The binder covers a surface of a bacterial DUF1573 domain-containing protein where strands, loops and helical segments present aromatic and aliphatic side chains among charged ones.

Target sequence: MKLNLTILAFCFLGFGLNAQKNIESNGIKISTKQINCNIPAQGYESDLIQLTIENQSNTVKTVTYSFELYYDGECATCGHEEYTYTQILQPKEVLVGECLDRTHFGLTIFHHMPAHLTKTTLTDFNIKNVVVK

Starting 83-residue minibinder: MNFDWLSAEDRKAMMKIAQLIMQTDPGADGRMIFLTLALAPYIKSDEPVSDETIAELAKQFNLKEERVRRIIELAKKYYKQLQ

In silico complex, binder last:
């Protein structure tokens, strides 16, 4: 039976966005990944970048950081002070961004909606000015 | 934040509006979702939001008042489009 292997061999490598980043500073590890937040019962359909922040130390840590976000190649956050966040982590605590996170702002980044609804998409992001106390 | 005072239908509509706003004003995380839900009575009624309420919301969500005003305008626009 004939299977069109050229169609099956087509690999979509999304080189426009590196969603997996790792930053380590003064006992804090920040990592990111893309997550799908499809919650039809709540009317929510989005893909996000999820932050995970881990305090690898035995002391309380306060982490301050800023987002530098690019949508369709343009910086959406440059010149805006509203994208700096502070988290307080107990020893060994791990904070994980949630799809509908109402407790910790700054643990998720909007990526895009499903393709038929998307007008803009995240094309790059940086977590900058990380200060750990 | 507790939104039990919103019907399931209203919560879904406001969630959809919040997602449309996130495409227009990206970089807001859960702030757009919960700000839109908090504004639901004003969005549905098309009633003006007082300057005092705008200032309180801006402080609560760490947003500039001008941005809150723009979000209210967009939310009302999108709500009308969903009707």

All structures are computed, and each effect on binding is a call based on the modelled interface rather than a measurement. Every round makes swaps in the parent, the best binder so far, and is judged against it.

Round 1 pairs Q19M with G30T, and the binding outlook is likely positive. In binder helix 1, Gln19 hydrogen-bonds to the target's Ser46 and the backbone of Gly43 and Glu45. Methionine gives up these bonds but still packs against target Tyr44 and Met113. In helix 2, threonine adds what Gly30 lacks: packing on target Leu100 and a hydrogen bond to the Asp101 backbone. Either swap could be responsible, and both are carried forward.

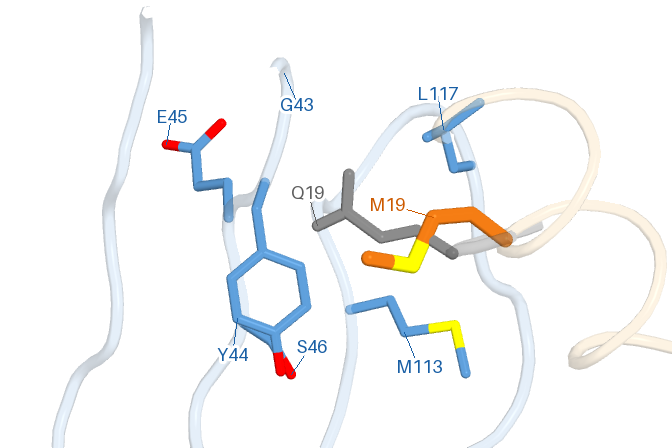
Q19M near target Tyr44, Ser46 and Met113, with the old side chain gray, the new one orange and target residues blue. These views use one predicted model apiece and draw its polar contacts as dashes; the text counts only contacts that most of the models share.

Round 2 introduces K16E and R31Q, which decrease the binder's predicted affinity. In the parent, binder Lys16 only grazes target Leu117, whereas Arg31 in helix 2 hydrogen-bonds to the target's Glu82 backbone and Tyr85 and lies against Tyr85 and Phe105. The variant cannot be placed reliably, so its contacts offer no explanation.

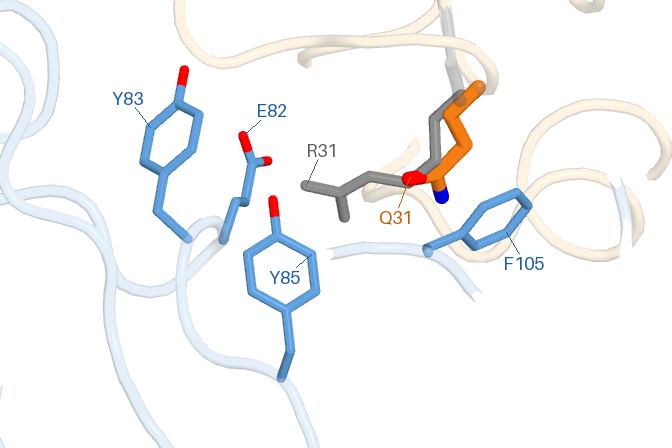
R31Q beside target Glu82, Tyr85 and Phe105.

In round 3, with L37Y present, predicted binding appears greatly enhanced. Leu37 in binder helix 2 has no lasting target contact, and tyrosine merely brushes target Gln42, against which binder Lys12 now packs. These small changes do not account for so large a gain. The swap joins the parent.

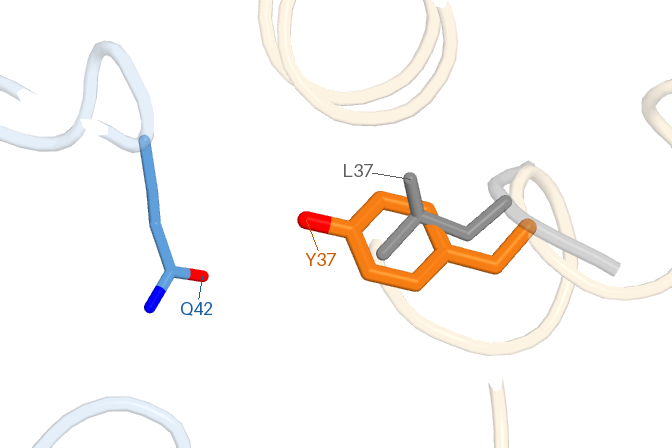
L37Y near target Gln42.

For M1Y in round 4, the binding outlook is likely negative. Like methionine, tyrosine at the binder's N-terminus packs against target Arg102 and Phe105 and bonds to Arg102 through its backbone. The contacts leave the decline unexplained.

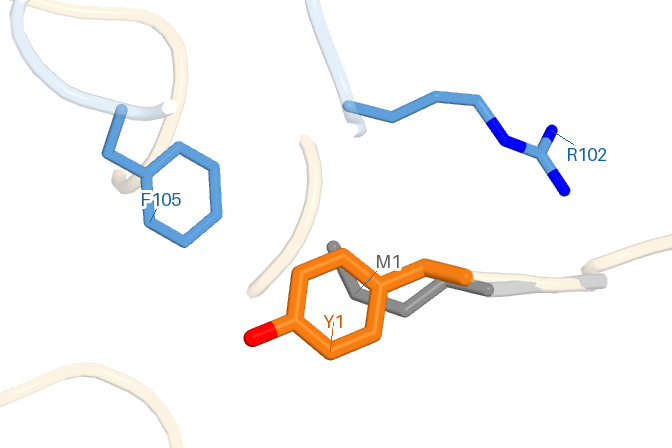
M1Y beside target Arg102 and Phe105.

Round 5 combines M22Q and R31L, sharply decreasing predicted affinity. At position 22 in binder helix 1, glutamine keeps methionine's contact with target Phe110 but loses Met113. Binder Leu31 still meets target Phe105, but its hydrocarbon side chain cannot hydrogen-bond to Glu82 or Tyr85. Either loss may contribute.

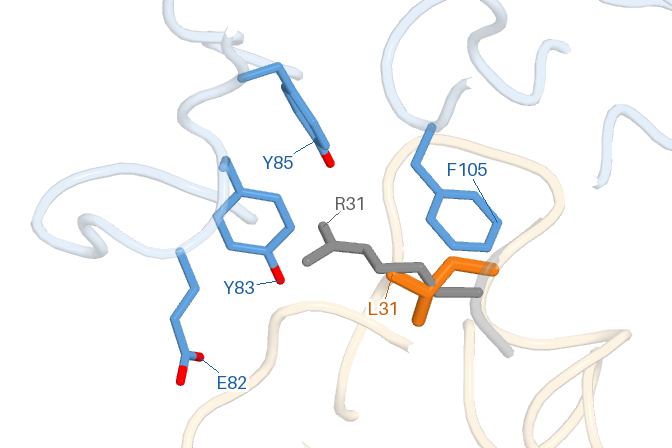
R31L with target Glu82, Tyr85 and Phe105.

In round 6, with L20F and R67A, modelled binding appears diminished. Leucine and phenylalanine at binder position 20 both rest on target Leu117. In helix 4, alanine removes Arg67's salt bridge to target Glu82 and hydrogen bond to Tyr83, and binder Lys64 loses its backbone bond to Glu82. This polar loss is the likelier cause, though it is not isolated.

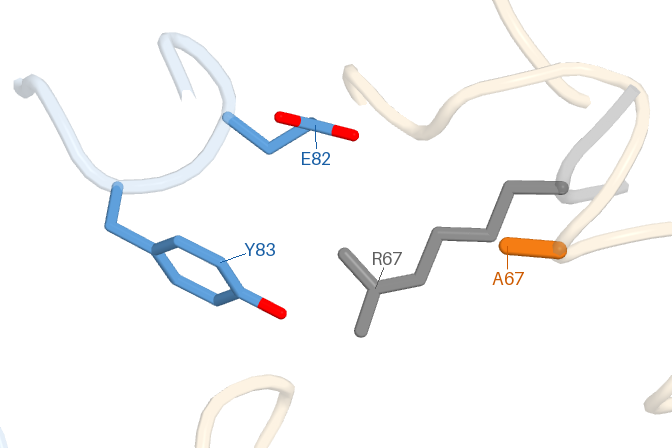
R67A near target Glu82 and Tyr83.

Round 7 brings F34I and R67F, and the binding outlook is likely very negative. Phe34 in binder helix 2 lies against target Leu100 and Arg102, while the smaller isoleucine reaches only Arg102. Binder Phe67, uncharged and unable to donate a side-chain hydrogen bond, just skims target Glu82 and Tyr83. Both changes plausibly hurt.

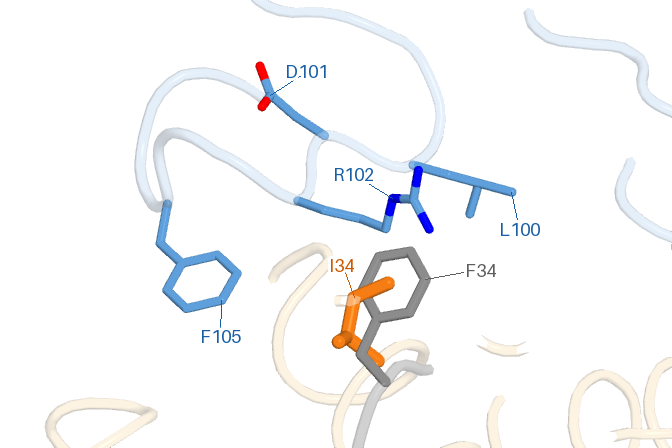
F34I among target Leu100, Arg102 and Phe105.

In round 8, the F3W change lowers the binder's predicted affinity. Either ring in this N-terminal loop only grazes target Arg102, but with tryptophan, binder Met1 loses its packing on target Phe105. The larger ring may unsettle its neighbour.

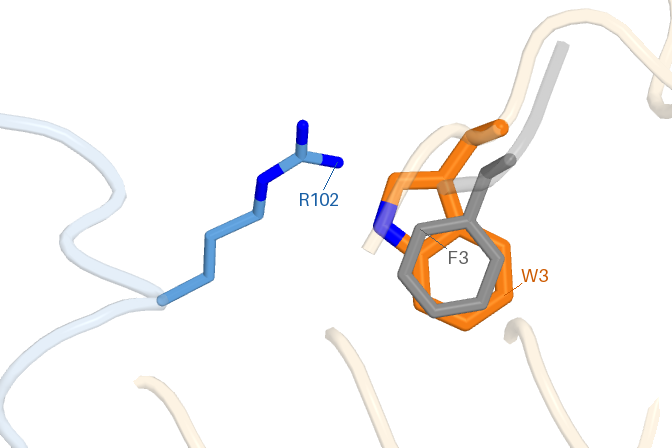
F3W near target Arg102.

With G27F and R31E in round 9, predicted binding appears greatly diminished. Phenylalanine replaces a binder loop glycine yet makes only glancing contact with target Tyr71, Tyr83 and Phe110. Binder Glu31 retains target Tyr85 and Phe105 but loses the bond to the Glu82 backbone, and its charge may be unwelcome near that acid. New backbone bonds from binder Pro26 and Ala28 apparently do not compensate.

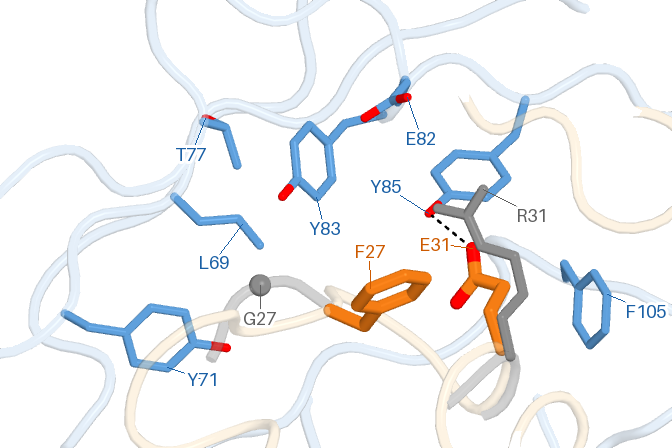
R31E and G27F with target Tyr71, Glu82, Tyr83, Tyr85 and Phe105.

Round 10 tests R31K, whose binding outlook is likely negative. Lysine preserves the charge and the packing on target Phe105, but loses the hydrogen bonds to Glu82 and Tyr85. Charge alone therefore seems insufficient, and arginine's flat guanidinium group probably matters for its several donors and its fit against aromatic rings.

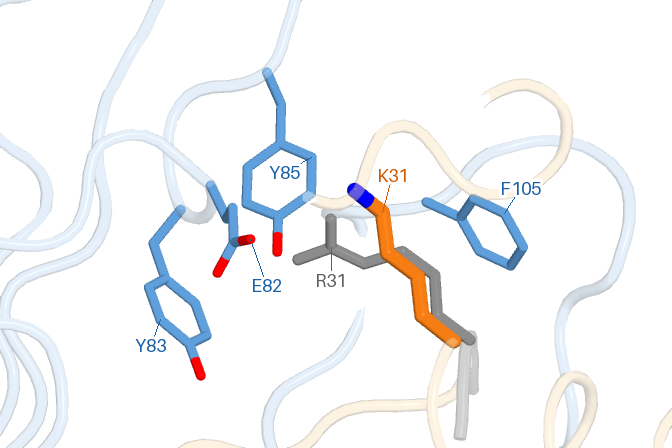
R31K beside target Glu82, Tyr85 and Phe105.

In round 11, I33T decreases predicted affinity. Ile33 in binder helix 2 packs against target Tyr44, whereas the smaller, more polar threonine only brushes Leu100. Lost hydrophobic cover for the tyrosine is a plausible reason.

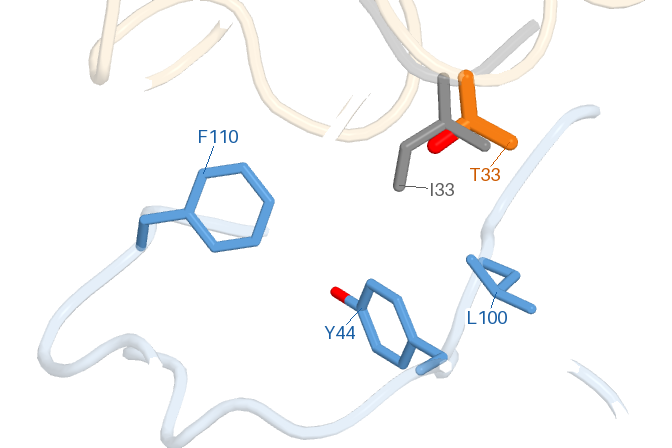
I33T near target Tyr44, Leu100 and Phe110.

In round 12, with G27S and L74E, modelled binding appears enhanced. Serine turns the light contacts of binder Gly27 into packing and a hydrogen bond with target Tyr83, and neighbouring Pro26 gains target Phe110. Position 74 in binder helix 4 makes no steady contact before or after. Serine is thus the more evident contributor, although the swaps are not separated. Both enter the parent.

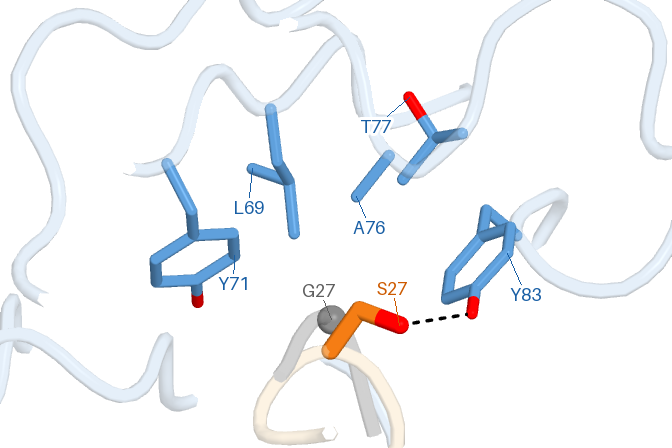
G27S among target Leu69, Tyr71, Thr77 and Tyr83.

For P26F in round 13, the binding outlook is likely very negative. Binder Pro26 nestles against target Tyr71, Phe110 and Thr120, and the variant yields no dependable binding arrangement. Proline's compact, rigid ring may shape the loop for this site.

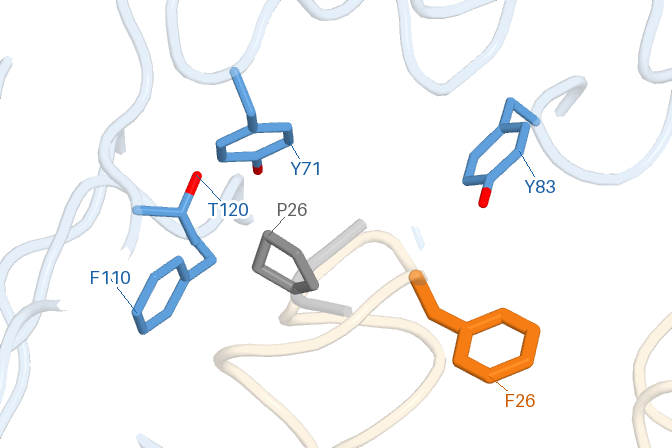
P26F, laid onto the parent's pose, with target Tyr71, Phe110 and Thr120.

Round 14 joins M15L and T24E, which reduce predicted affinity. Met15 in binder helix 1 spans target Gln42, Gly43, Tyr44 and Leu100, while the shorter, branched leucine retains only Gln42 and Tyr44. Binder Glu24 turns threonine's faint contact with target Lys119 into a salt bridge, but this may not offset the lost packing.

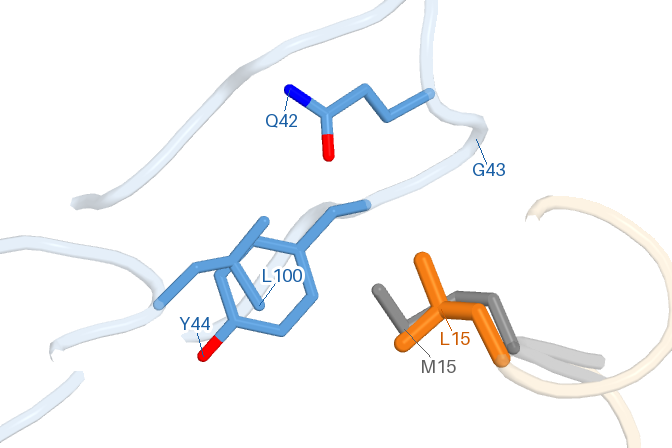
M15L with target Gln42, Gly43, Tyr44 and Leu100.

In round 15, with R31L alone, predicted binding appears greatly diminished. Leucine holds none of arginine's contacts with target Glu82, Tyr85 or Phe105. This swap could therefore suffice to explain round 5, and it seems costlier than lysine, which stays on Phe105.

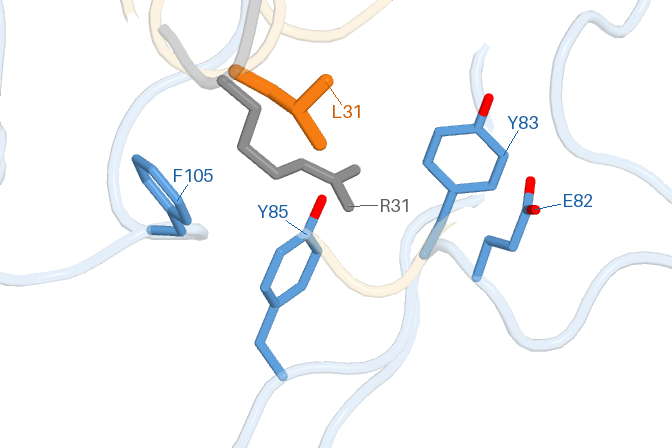
R31L near target Glu82, Tyr83, Tyr85 and Phe105.

Round 16 pairs K12E with F34R, and the binding outlook is likely very negative. Binder Glu12 loses lysine's light contact with target Pro40 through Gly43. Binder Arg34 bonds to the target's Asp101 backbone and meets Phe105, but leaves Leu100 and Arg102. Trading an aromatic ring for a positive charge near Arg102 may be costly, though K12E could share the blame.

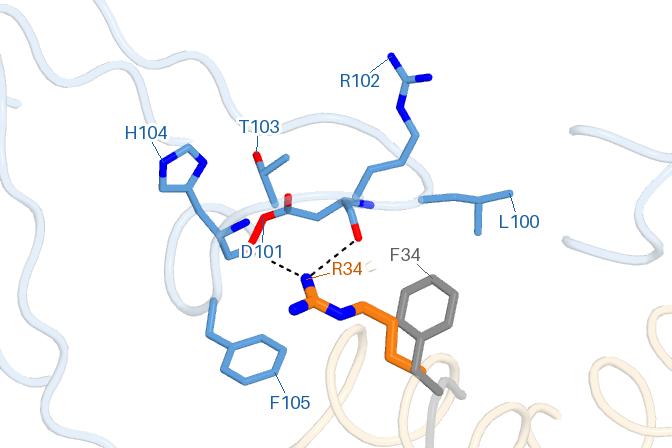
F34R among target Leu100, Asp101, Arg102 and Phe105.

In round 17, M22H and Q23M sharply decrease predicted affinity. Binder His22 touches more than methionine does, adding target Tyr71, Met113 and Thr120. Binder Met23 shifts to target Thr118 and Thr120, abandoning glutamine's packing on Met113 and Lys119 and its bond to the Leu117 backbone. Binder Pro26 also loses target Phe110 and Thr120, so the new contacts may displace more useful ones.

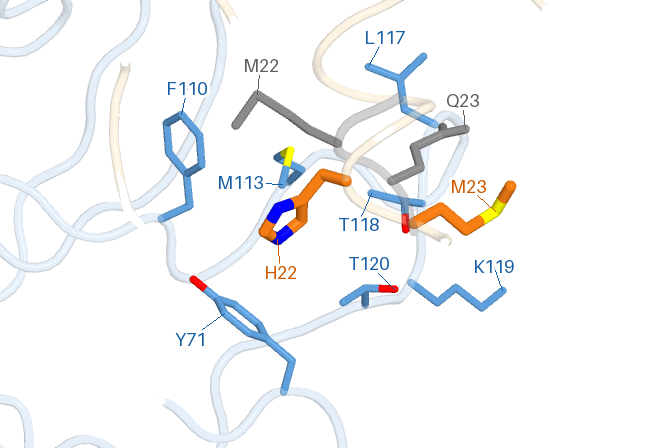
M22H and Q23M with target Tyr71, Phe110, Met113, Leu117 and Thr120.

With M22P and L63K in round 18, modelled binding appears greatly diminished. Binder Pro22 loses methionine's contact with target Phe110, and the binder shifts position, perhaps because proline distorts helix 1. In a binder loop, Lys63 forms a salt bridge with target Glu82, which leucine only grazes, but this does not rescue the pair.

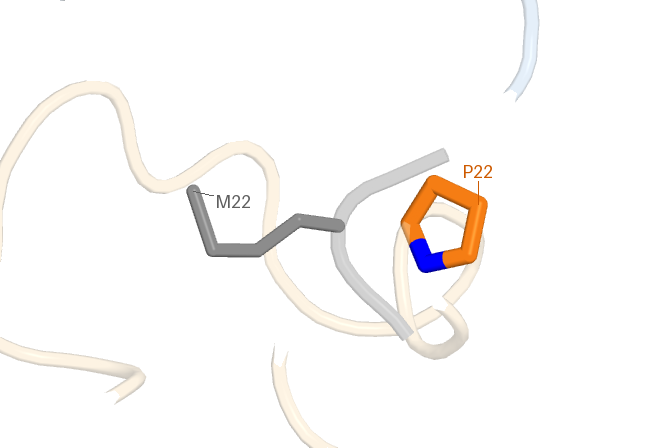
M22P, with the parent laid onto the new pose and no target residue close enough to draw.

For F34Y and L63E in round 19, the binding outlook is likely very negative. Binder Tyr34 keeps phenylalanine's packing, adds target Phe105 and bonds to the Leu100 backbone. Binder Glu63, however, places a negative charge beside target Glu82. Repulsion is a plausible cause, although a cost from tyrosine cannot be excluded.

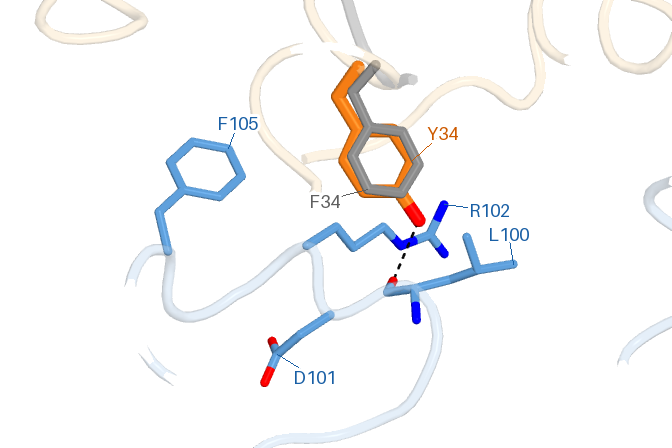
F34Y beside target Leu100, Arg102 and Phe105.

The best design overall is the product of round 12, carrying Q19M, G27S, G30T, L37Y and L74E. Its interface is modelled with confidence, and its predicted binding is far better than that of the starting binder.

Final sequence: MNFDWLSAEDRKAMMKIAMLIMQTDPSADTRMIFLTYALAPYIKSDEPVSDETIAELAKQFNLKEERVRRIIEEAKKYYKQLQ

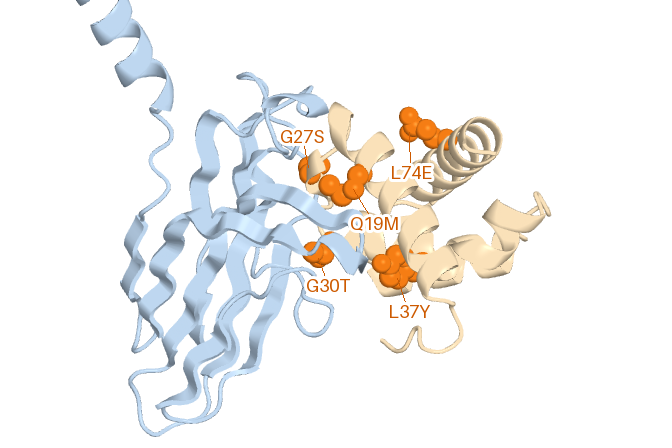
The final complex, with the target pale blue, the binder pale orange and side chains that differ from the start as orange spheres.

The predictions favor hydrophobic packing combined with well-placed polar groups. Binder Met15, Met19 and Ile33 cover target Tyr44, while Thr30 and Phe34 lie on target Leu100. Binder Met22 and Pro26 meet target Phe110, and small, polar Ser27 bonds to target Tyr83. Binder Gln23 supplies an amide for the target's Leu117 backbone, and Met1 rests on target Arg102 and Phe105. Arginine is favored at binder position 31, bridging the target's Glu82 backbone, Tyr85 and Phe105, and at 67, pairing with Glu82 and Tyr83.

Single swaps best support Arg31, Pro26, Ile33 and, for unclear reasons, Tyr37, while most other preferences rest on paired swaps or modelled contacts. The predictions discourage replacing either arginine, shrinking hydrophobic contacts, enlarging binder residues 1, 3 or 26, putting proline in helix 1, or adding acid near target Glu82. A new salt bridge or hydrogen bond does not by itself promise better predicted binding.